# Remodelling a Minibinder Interface on an EthD Family Reductase

## The surface and the starting design

The binder covers a mixed surface. A greasy hollow, lined by helix and strand residues, sits beside a prominent tyrosine, and charged side chains of both signs ring the two. Next to them runs a stretch of loop and strand whose exposed backbone can take hydrogen bonds. The target is an EthD family reductase from Chloroflexota, and the sequence shown may be only one domain of it. The binder is a minibinder of 87 residues. Every structure and every binding outcome here is a model prediction, not an experimental finding.

Target sequence: MIKFMVMFRQPENAERFENTYQDFLALVERIPDIRRRQVVHGTGSPGGAPMYYRILEIYFDSQDIMEESLKSDAGQEAGAELYRLPKDSFELLYGDVYEEDGGSTPTAEPADAPAESSAEPAEEAQAGAVKASSAD

Starting design: MQKYRVYVTIENDDGDKYEQVLIVIFKEPIEKVTEKTMKKIVILNGFPLLQATEGNPLEVDVSKSEIDSVSDERVRDNISVKIEKLN

This is the structural model for those sequences.
């Protein structure tokens, strides 16, 4: 799977950027053979303000499919919209996407305490359960 | 096999100039290679061309049918090309 990325730097004029981005996105939505699309809004960085304001991520099944899709009528028009932005205000990147096992942080090992299980529902249970039915 | 280097300048409404380099290889003989021919190839490859430079030009193999698929009304005055034939 290939991911095509458009990484937008902080705009000098946010309103003007948003207008152009809306036109661009409307065309991107018509590009054929998109497997997935994601948008990242830059909210911060460890050093303070984020370098990228917005990142558009577009997934395709292969590089050949991506190249053909970007050459489509919608792809041609979407590319033309990017030329309306200031030079050097965005970067393009694509690359192979691999999903690796164990993508989460392990939780602490369970203790040998019986603790938990079961917080049994101390409902008066039946009263609780039946309450539902009788209310009908 | 016909091969060209094309220096591309695209100017936006703010006067910014995008300068890019395209290497064009025709899949079949093309009798008249004009500035319009190359501008249509620029439009066809708009996305990948955005980051093509002289040090890393975009190389494309193109057919007459692909060129003809780009309507004349898409050929805009803001695209300038300089064509260099390669042997």
């Amino acid at each position: 799977m290939i991911k095509f990325m458009v990484m937008f730097r902080q705009p000098e004029n946010a309103e003007r950027f948003e207008n152009t981005y809306q036109d661009f996105l409307a065309l991107v939505e018509r590009i054929p053979d998109i497997r997935r699309r994601q948008v990242v809004h830059g909210t911060g960085s460890p050093g303070g303000a984020p370098m990228y304001y917005r990142i558009l991520e577009i997934y395709f099944d292969s590089q050949d499919i991506m190249e053909e899709s970007l050459k489509s009528d919608a792809g041609q028009e979407a590319g033309a919209e990017l030329y309306r932005l200031p030079k050097d205000s965005f970067e393009l990147l694509y690359g192979d996407v691999y999903e690796e096992d164990g993508g989460s942080t392990p939780t602490a090992e369970p203790a040998d305490a019986p603790a938990e299980s079961s917080a049994e529902p101390a409902e008066e249970a039946q009263a609780g359960a039946v309450k539902a039915s009788s209310a009908d | 096999m016909q091969k060209y280097r094309v220096y591309v300048t695209i100017e936006n409404d703010d006067g910014d100039k995008y300068e890019q380099v395209l290497i064009v290889i025709f899949k079949e003989p093309i009798e008249k290679v004009t500035e319009k021919t190359m501008k249509k190839i620029v439009i066809l490859n708009g996305f990948p061309l955005l980051q093509a430079t002289e040090g890393n030009p975009l190389e494309v193999d193109v057919s007459k049918s692909e060129i003809d698929s780009v309507s004349d009304e898409r050929v805009r005055d803001n695209i300038s090309v300089k064509i260099e034939k390669l042997n």

In the starting model, the binder's Phe47, on the loop after its first helix, fills the hollow between target residues Phe4, Phe24, Leu70, Ala78 and Leu82. Binder residues Ile10, Tyr18 and Leu50 gather around target Tyr83, and Tyr18 also hydrogen-bonds to the backbone of Leu85 and Pro86. Charge pairs frame the site: binder Asp14 with target Arg16, Glu66 with Lys71, and Arg74 with Asp73 and Glu77. Each variant below is compared with the incumbent, the best design so far.

## L50P

The first variant replaces Leu50, in the loop that carries Phe47, with proline. It ranks far worse than the starting design, which remains the incumbent. Leu50 lies against target Leu82, Tyr83, Phe90 and Leu92. With Pro50 the model settles on no trustworthy arrangement, so there are no new contacts to compare. The loss of a large apolar side chain may contribute.

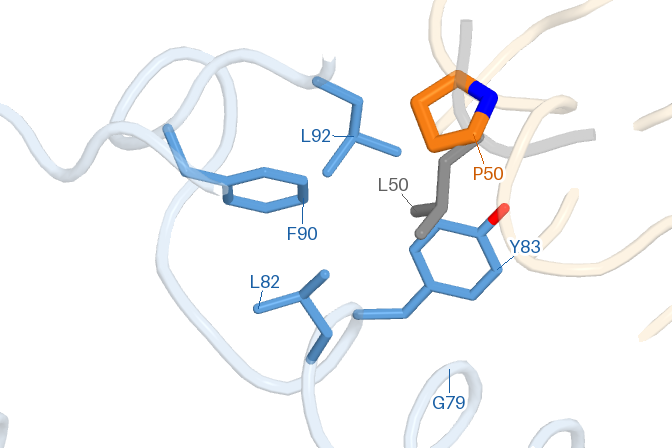
L50P, with the old side chain in gray, the new one in orange and target residues Gly79, Leu82, Tyr83, Phe90 and Leu92 in blue. Dashes in these pictures mark polar contacts in a single prediction; the text goes by what most predictions agree on, which may be fewer bonds.

## D14E + L44Q + R74K

Three replacements arrive together: Asp14 to glutamate, Leu44 to glutamine and Arg74 to lysine. Predicted affinity decreases, and the starting design stays in place. Asp14 pairs with target Arg16, whereas Glu14 rests on Pro86 instead. Arg74 bridges Asp73 and Glu77, but Lys74 finds no lasting partner here, and neither does Gln44. The whole pose also shifts. The lost charge pairs probably matter, though the three replacements cannot be separated.

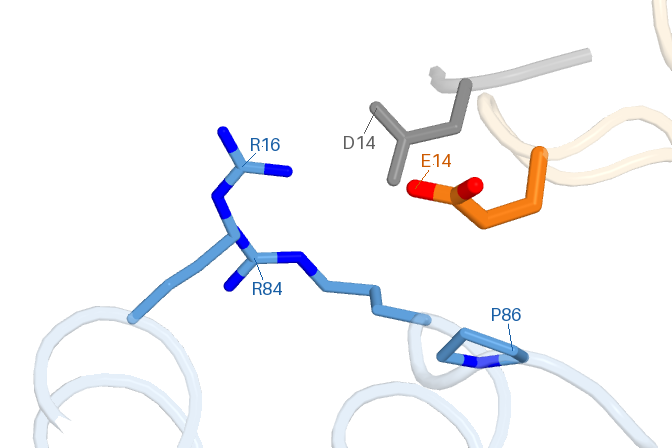
D14E, drawn with target residues Arg16, Arg84 and Pro86.

## I10V + Q20P + R74K

Here Ile10 on the first strand becomes valine, Gln20 in a loop becomes proline, and Arg74 becomes lysine. The variant comes out ahead in the prediction and becomes the incumbent. Val10 keeps the apolar contact with target Tyr83, while Pro20 gives up the hydrogen bond that Gln20 made to that same tyrosine. Lys74 now holds a salt bridge to Asp73 and a hydrogen bond to Gln76, dropping only Glu77. A retained positive charge plausibly explains why position 74 tolerates the change, but the source of the gain is not isolated.

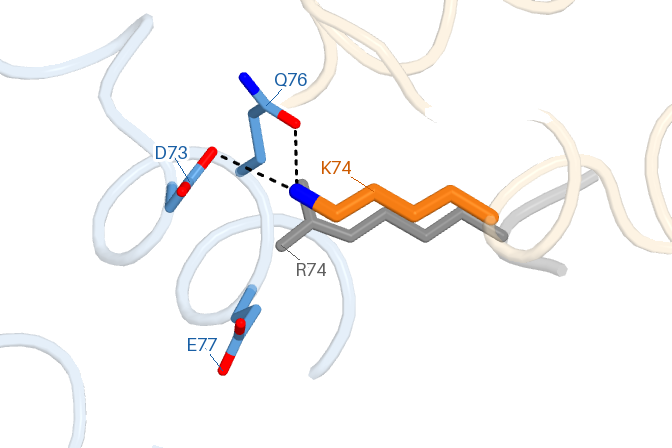
R74K, drawn with target residues Asp73, Gln76 and Glu77.

## D16S

Asp16, on the second strand, is replaced by serine. This is computed to be strongly unfavorable, and the incumbent is kept. Asp16 sits at the edge of target Leu85, Pro86 and Lys87 with only slight contact, and Ser16 has none that lasts. Removing a negative charge near Lys87 is a likely part of the cost, although such a light contact hardly accounts for so large a drop.

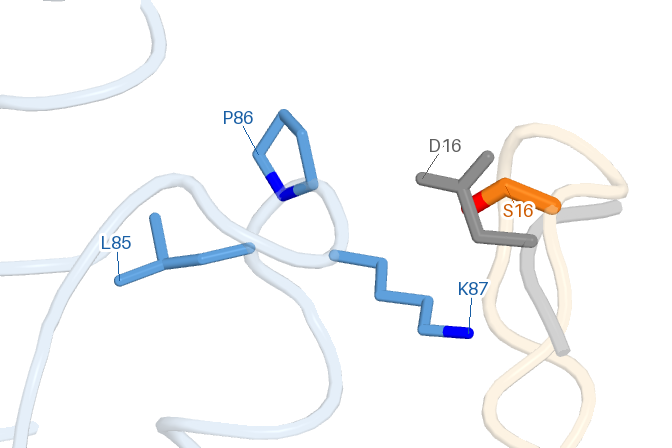
D16S, drawn with target residues Leu85, Pro86 and Lys87.

## L50P on the new incumbent

The leucine-to-proline replacement at position 50 returns, now alongside Val10, Pro20 and Lys74. This time it ranks better, and the variant becomes the incumbent. Pro50 stays against target Tyr83 and Phe90 but gives up Leu82 and Leu92. Nearby, Phe47 gains Ile31 and Gly75 and loses Leu92. The effect of proline evidently depends on its surroundings, and the contacts do not show why.

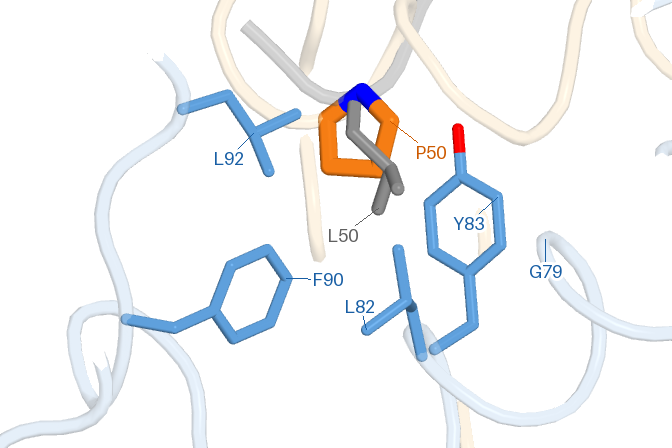
L50P in the later background, drawn with target residues Gly79, Leu82, Tyr83, Phe90 and Leu92.

## V10F + P50Y

Val10 becomes phenylalanine and Pro50 becomes tyrosine. Predicted affinity decreases sharply, so the incumbent stands. On paper the contacts look richer: Phe10 still meets target Tyr83, and Tyr50 reaches Tyr83, Phe90, Glu91 and Leu92 while hydrogen-bonding to the backbone of Phe90. Elsewhere, however, Tyr18 loses Phe90 and Phe47 loses Val6. Two bulky aromatics may crowd their neighbors, but the contacts alone do not settle it.

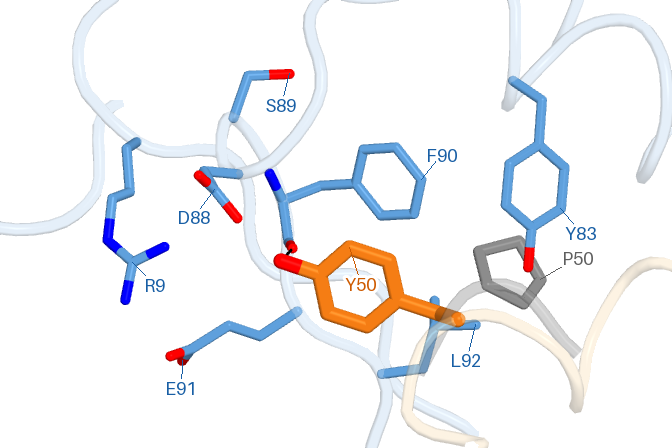
P50Y, drawn with target residues Arg9, Tyr83, Asp88, Ser89, Phe90, Glu91 and Leu92.

## D13E

Asp13, in the loop between the first two strands, is replaced by glutamate. The prediction is essentially unchanged, and the incumbent is retained. Neither side chain makes a lasting contact with the target, and both carry the same charge, so a neutral result is unsurprising.

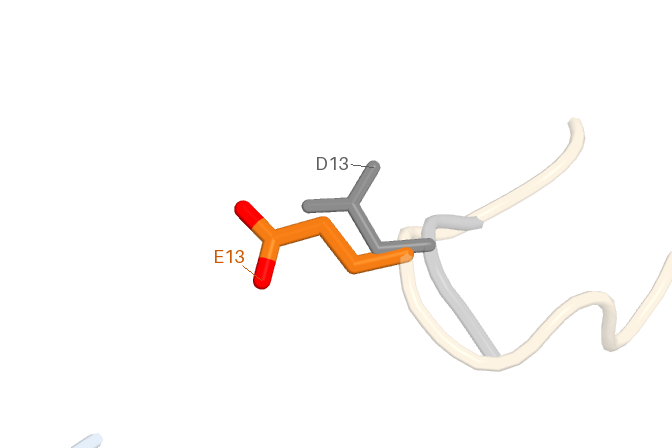
D13E, with no target residue close enough to be drawn.

## V10A + I43K + P50M

This variant combines alanine at position 10, lysine at position 43 on the first helix, and methionine at position 50. It falls far behind in the prediction, and the incumbent holds. Ala10 still touches target Tyr83, Lys43 keeps Gln76 and adds a salt bridge to Glu77, and Met50 spreads over Leu82, Tyr83, Phe90 and Leu92. Against those gains, Phe47 loses Val6 and Ile31, and Tyr18 loses Phe90. Weaker filling of the apolar hollow may be part of the cost, but no single replacement can be blamed.

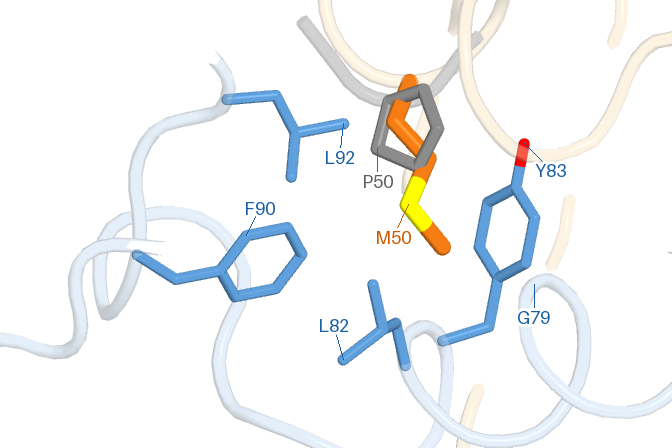
P50M, drawn with target residues Gly79, Leu82, Tyr83, Phe90 and Leu92.

## V10I + K17L

Val10 becomes isoleucine and Lys17, on the second strand, becomes leucine. The pair is computed to be unfavorable, and the incumbent stays. Ile10 meets target Tyr83 just as Val10 does, and residue 17 only grazes Lys87 before and after. The visible losses lie elsewhere, in Tyr18's contact with Phe90 and Phe47's with Val6. The direct contacts leave the result largely unexplained.

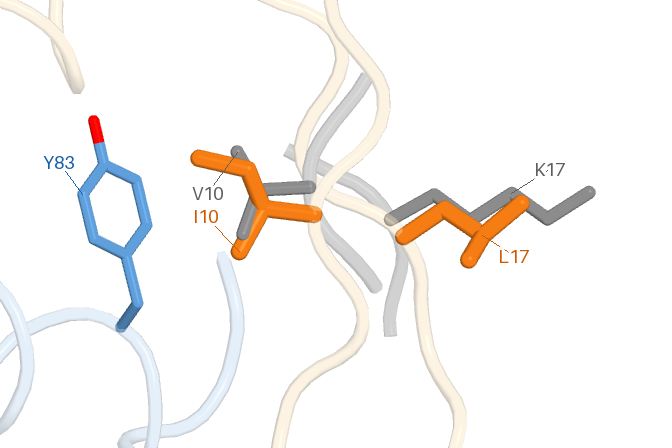
V10I and K17L, drawn with target residue Tyr83.

## Y18W + L49Y

Tyr18, on the second strand, becomes tryptophan, and Leu49, in the Phe47 loop, becomes tyrosine. The variant ranks far worse and is not carried forward. Trp18 still covers target Tyr83, Lys87 and Phe90, adds Pro86, and hydrogen-bonds to the backbone of Tyr83 and Leu85. Tyr49 gains Leu92. Yet Phe47 loses Val6 and Ile31 from the hollow. Added aromatic bulk may disturb the neighboring fit, though which replacement is responsible stays open.

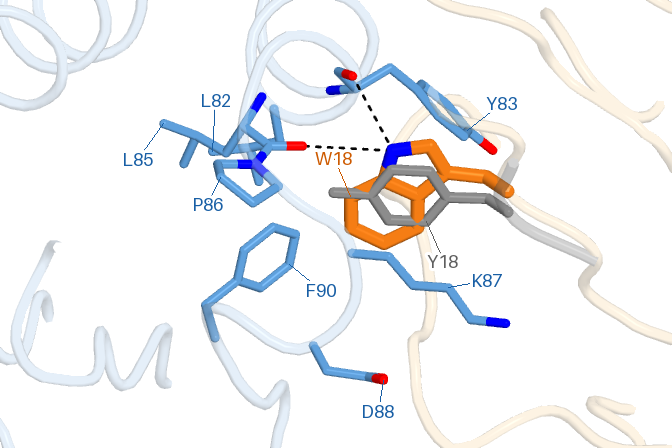
Y18W, drawn with target residues Leu82, Tyr83, Leu85, Pro86, Lys87, Asp88 and Phe90.

## K74Y

Lys74, in the loop after the second helix, is replaced by tyrosine. Predicted affinity decreases, and the incumbent remains. Lys74 pairs with target Asp73 and hydrogen-bonds to Gln76, while Tyr74 merely brushes Gln76 and Glu77. The likely reason is simple: tyrosine has no positive charge to offer this acidic patch.

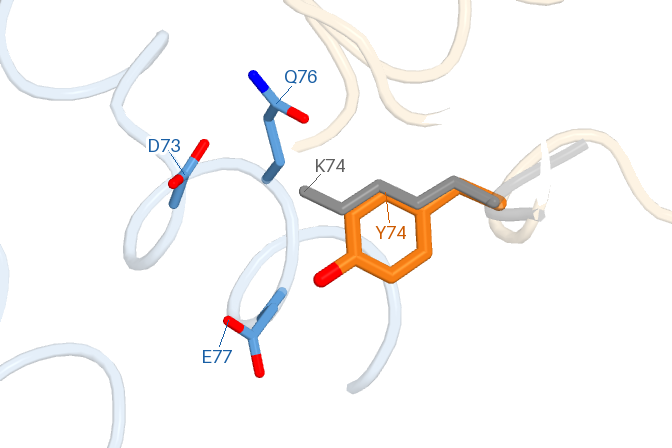
K74Y, drawn with target residues Asp73, Gln76 and Glu77.

## D14P + Y18W

Asp14 becomes proline, and tryptophan is again placed at position 18. The variant comes out far behind in the prediction, leaving the incumbent in place. Pro14 still lies against target Arg16 but cannot form the salt bridge that Asp14 makes. Trp18 adopts the same contacts as in its earlier appearance. Loss of the charge pair is a plausible contributor, but its share cannot be separated from that of Trp18.

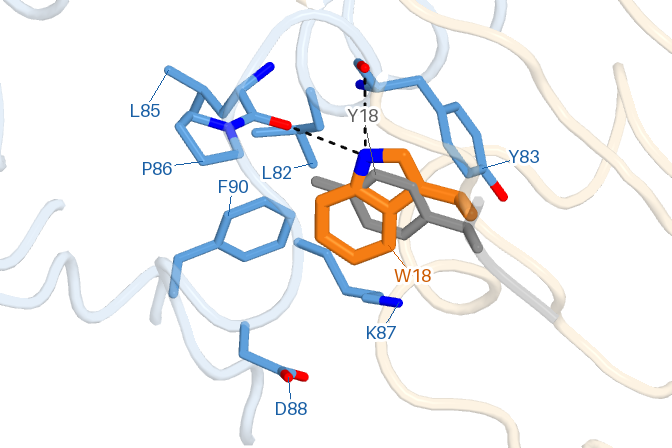
Y18W alongside D14P, drawn with target residues Leu82, Tyr83, Leu85, Pro86, Lys87, Asp88 and Phe90.

## Y18H + Q51N

Tyr18 becomes histidine, and Gln51, at the end of the Phe47 loop, becomes asparagine. Together they are computed to be favorable, and the variant takes over as incumbent. His18 hydrogen-bonds to the backbone of target Tyr83 and Leu85 and keeps contact with Tyr83 and Phe90, though not Lys87. Asn51 touches Glu91 as well as Leu92 and hydrogen-bonds to the backbone of Leu92. Polar side chains that meet exposed backbone probably help, with the credit shared between the two.

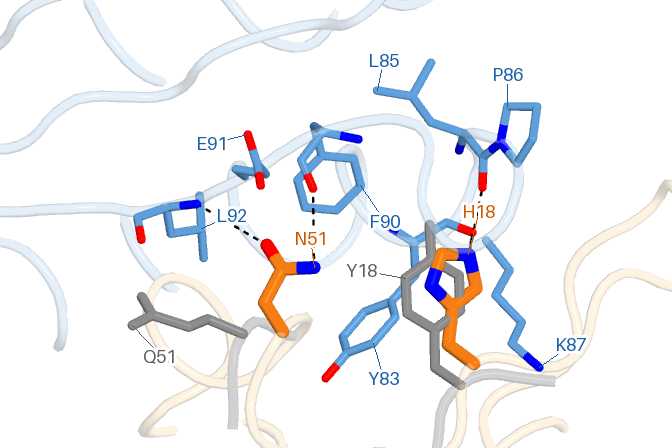
Y18H and Q51N, drawn with target residues Tyr83, Leu85, Pro86, Lys87, Phe90, Glu91 and Leu92.

## V60T + D68E

Val60, on the fourth strand, becomes threonine, and Asp68, on the second helix, becomes glutamate. The variant ranks level with the incumbent, which is kept. Neither original residue holds the target. Thr60 only grazes Lys71, and Glu68 makes no lasting contact. Small changes at the margin of the interface plausibly have little effect.

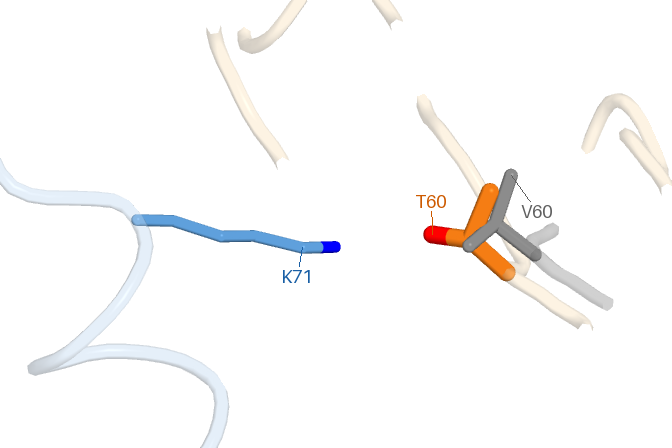
V60T, drawn with target residue Lys71.

## I43V + G46A + L49A

Three replacements trim or adjust the end of the first helix and the loop after it: Ile43 to valine, Gly46 to alanine and Leu49 to alanine. Predicted affinity increases, and the variant becomes the incumbent. Val43 has a lighter touch on target Gln76 than Ile43, Ala46 now rests against Gly79, and Ala49 grazes Tyr83 much as Leu49 did. Pro20 also meets Tyr83. The small apolar contact from Ala46 may help, but the three effects are not separated.

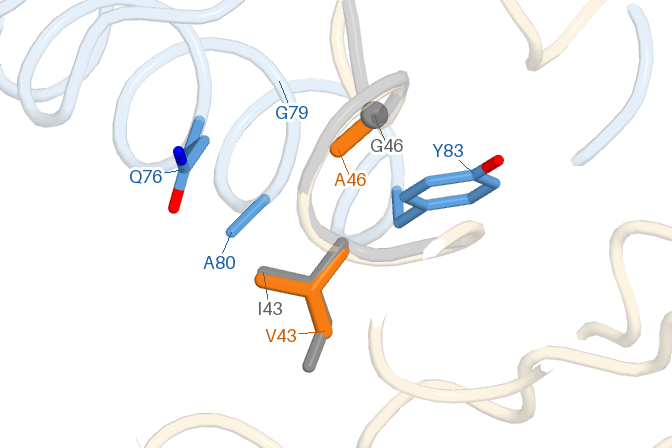
G46A and I43V, drawn with target residues Gln76, Gly79, Ala80 and Tyr83.

## N45Q + P48M + E66S

Asn45 at the end of the first helix becomes glutamine, Pro48 in the Phe47 loop becomes methionine, and Glu66 on the second helix becomes serine. The variant ranks far worse, and the incumbent is unchanged. Gln45 grazes target Lys71 as Asn45 does, and Met48 trades Phe4 for Leu70. Ser66 has no lasting contact, whereas Glu66 pairs with Lys71 despite lying near the like-charged Glu68. Losing that pairing is a probable contributor, not a proven cause.

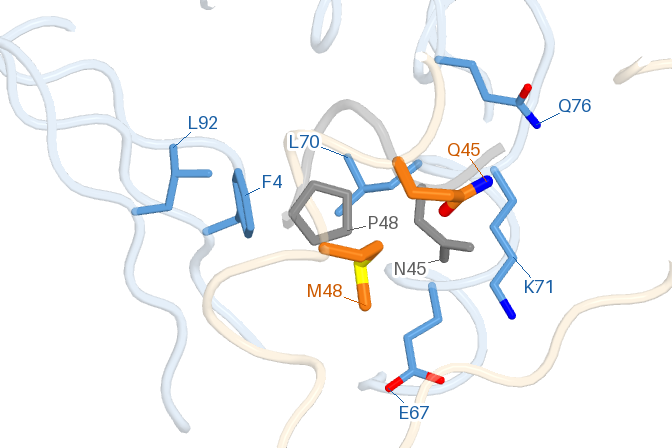
P48M and N45Q, drawn with target residues Phe4, Glu67, Leu70, Lys71, Gln76 and Leu92.

## The final design

The best design overall is the incumbent formed by I43V + G46A + L49A, which also carries I10V, Y18H, Q20P, L50P, Q51N and R74K. It ranks far better than the starting design, and its interface is modelled with confidence.

Final design: MQKYRVYVTVENDDGDKHEPVLIVIFKEPIEKVTEKTMKKIVVLNAFPAPNATEGNPLEVDVSKSEIDSVSDEKVRDNISVKIEKLN

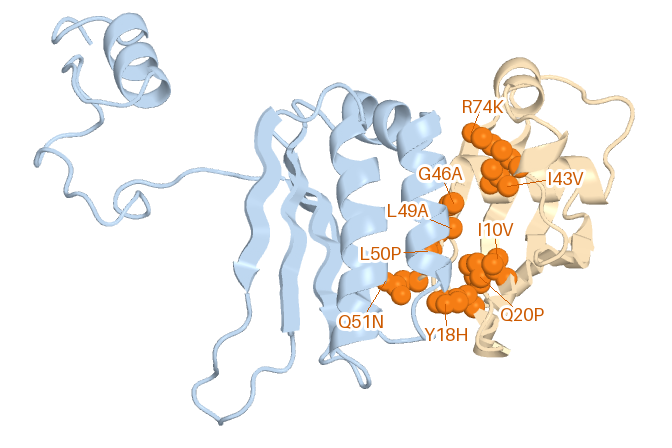
The whole final complex, with the target in pale blue, the binder in pale orange and the side chains that differ from the start as orange spheres.

## What this target wants from a binder

The predictions favor a binder built around a large apolar side chain in the hollow. Phe47 fills that role throughout, although it is never itself replaced. Around target Tyr83, a modest apolar residue at position 10 suffices: valine sits in the best design, while alanine, isoleucine and phenylalanine appear only in variants that fall behind it, always with other replacements. Proline at position 50 is favored only in the later background, and larger side chains there come with large predicted losses, again in combination.

Along the target's exposed backbone, the predictions favor polar side chains, with histidine at 18 and asparagine at 51 tested as a pair. Asn12 makes similar hydrogen bonds but is never varied. Tryptophan at 18 appears only in variants that rank far worse, each with a second replacement.

Charge should complement the rim. A positive residue at 74 suits Asp73, and tyrosine there is unfavorable on its own. Asp16 also matters by itself, though its contacts only partly show why. Asp14 opposite Arg16 and Glu66 opposite Lys71 look worth keeping, on evidence from combined replacements. Positions 13, 60 and 68 appear permissive to the mild changes tried. Above all, more contacts do not guarantee a better prediction: several variants gain them locally and still rank far worse.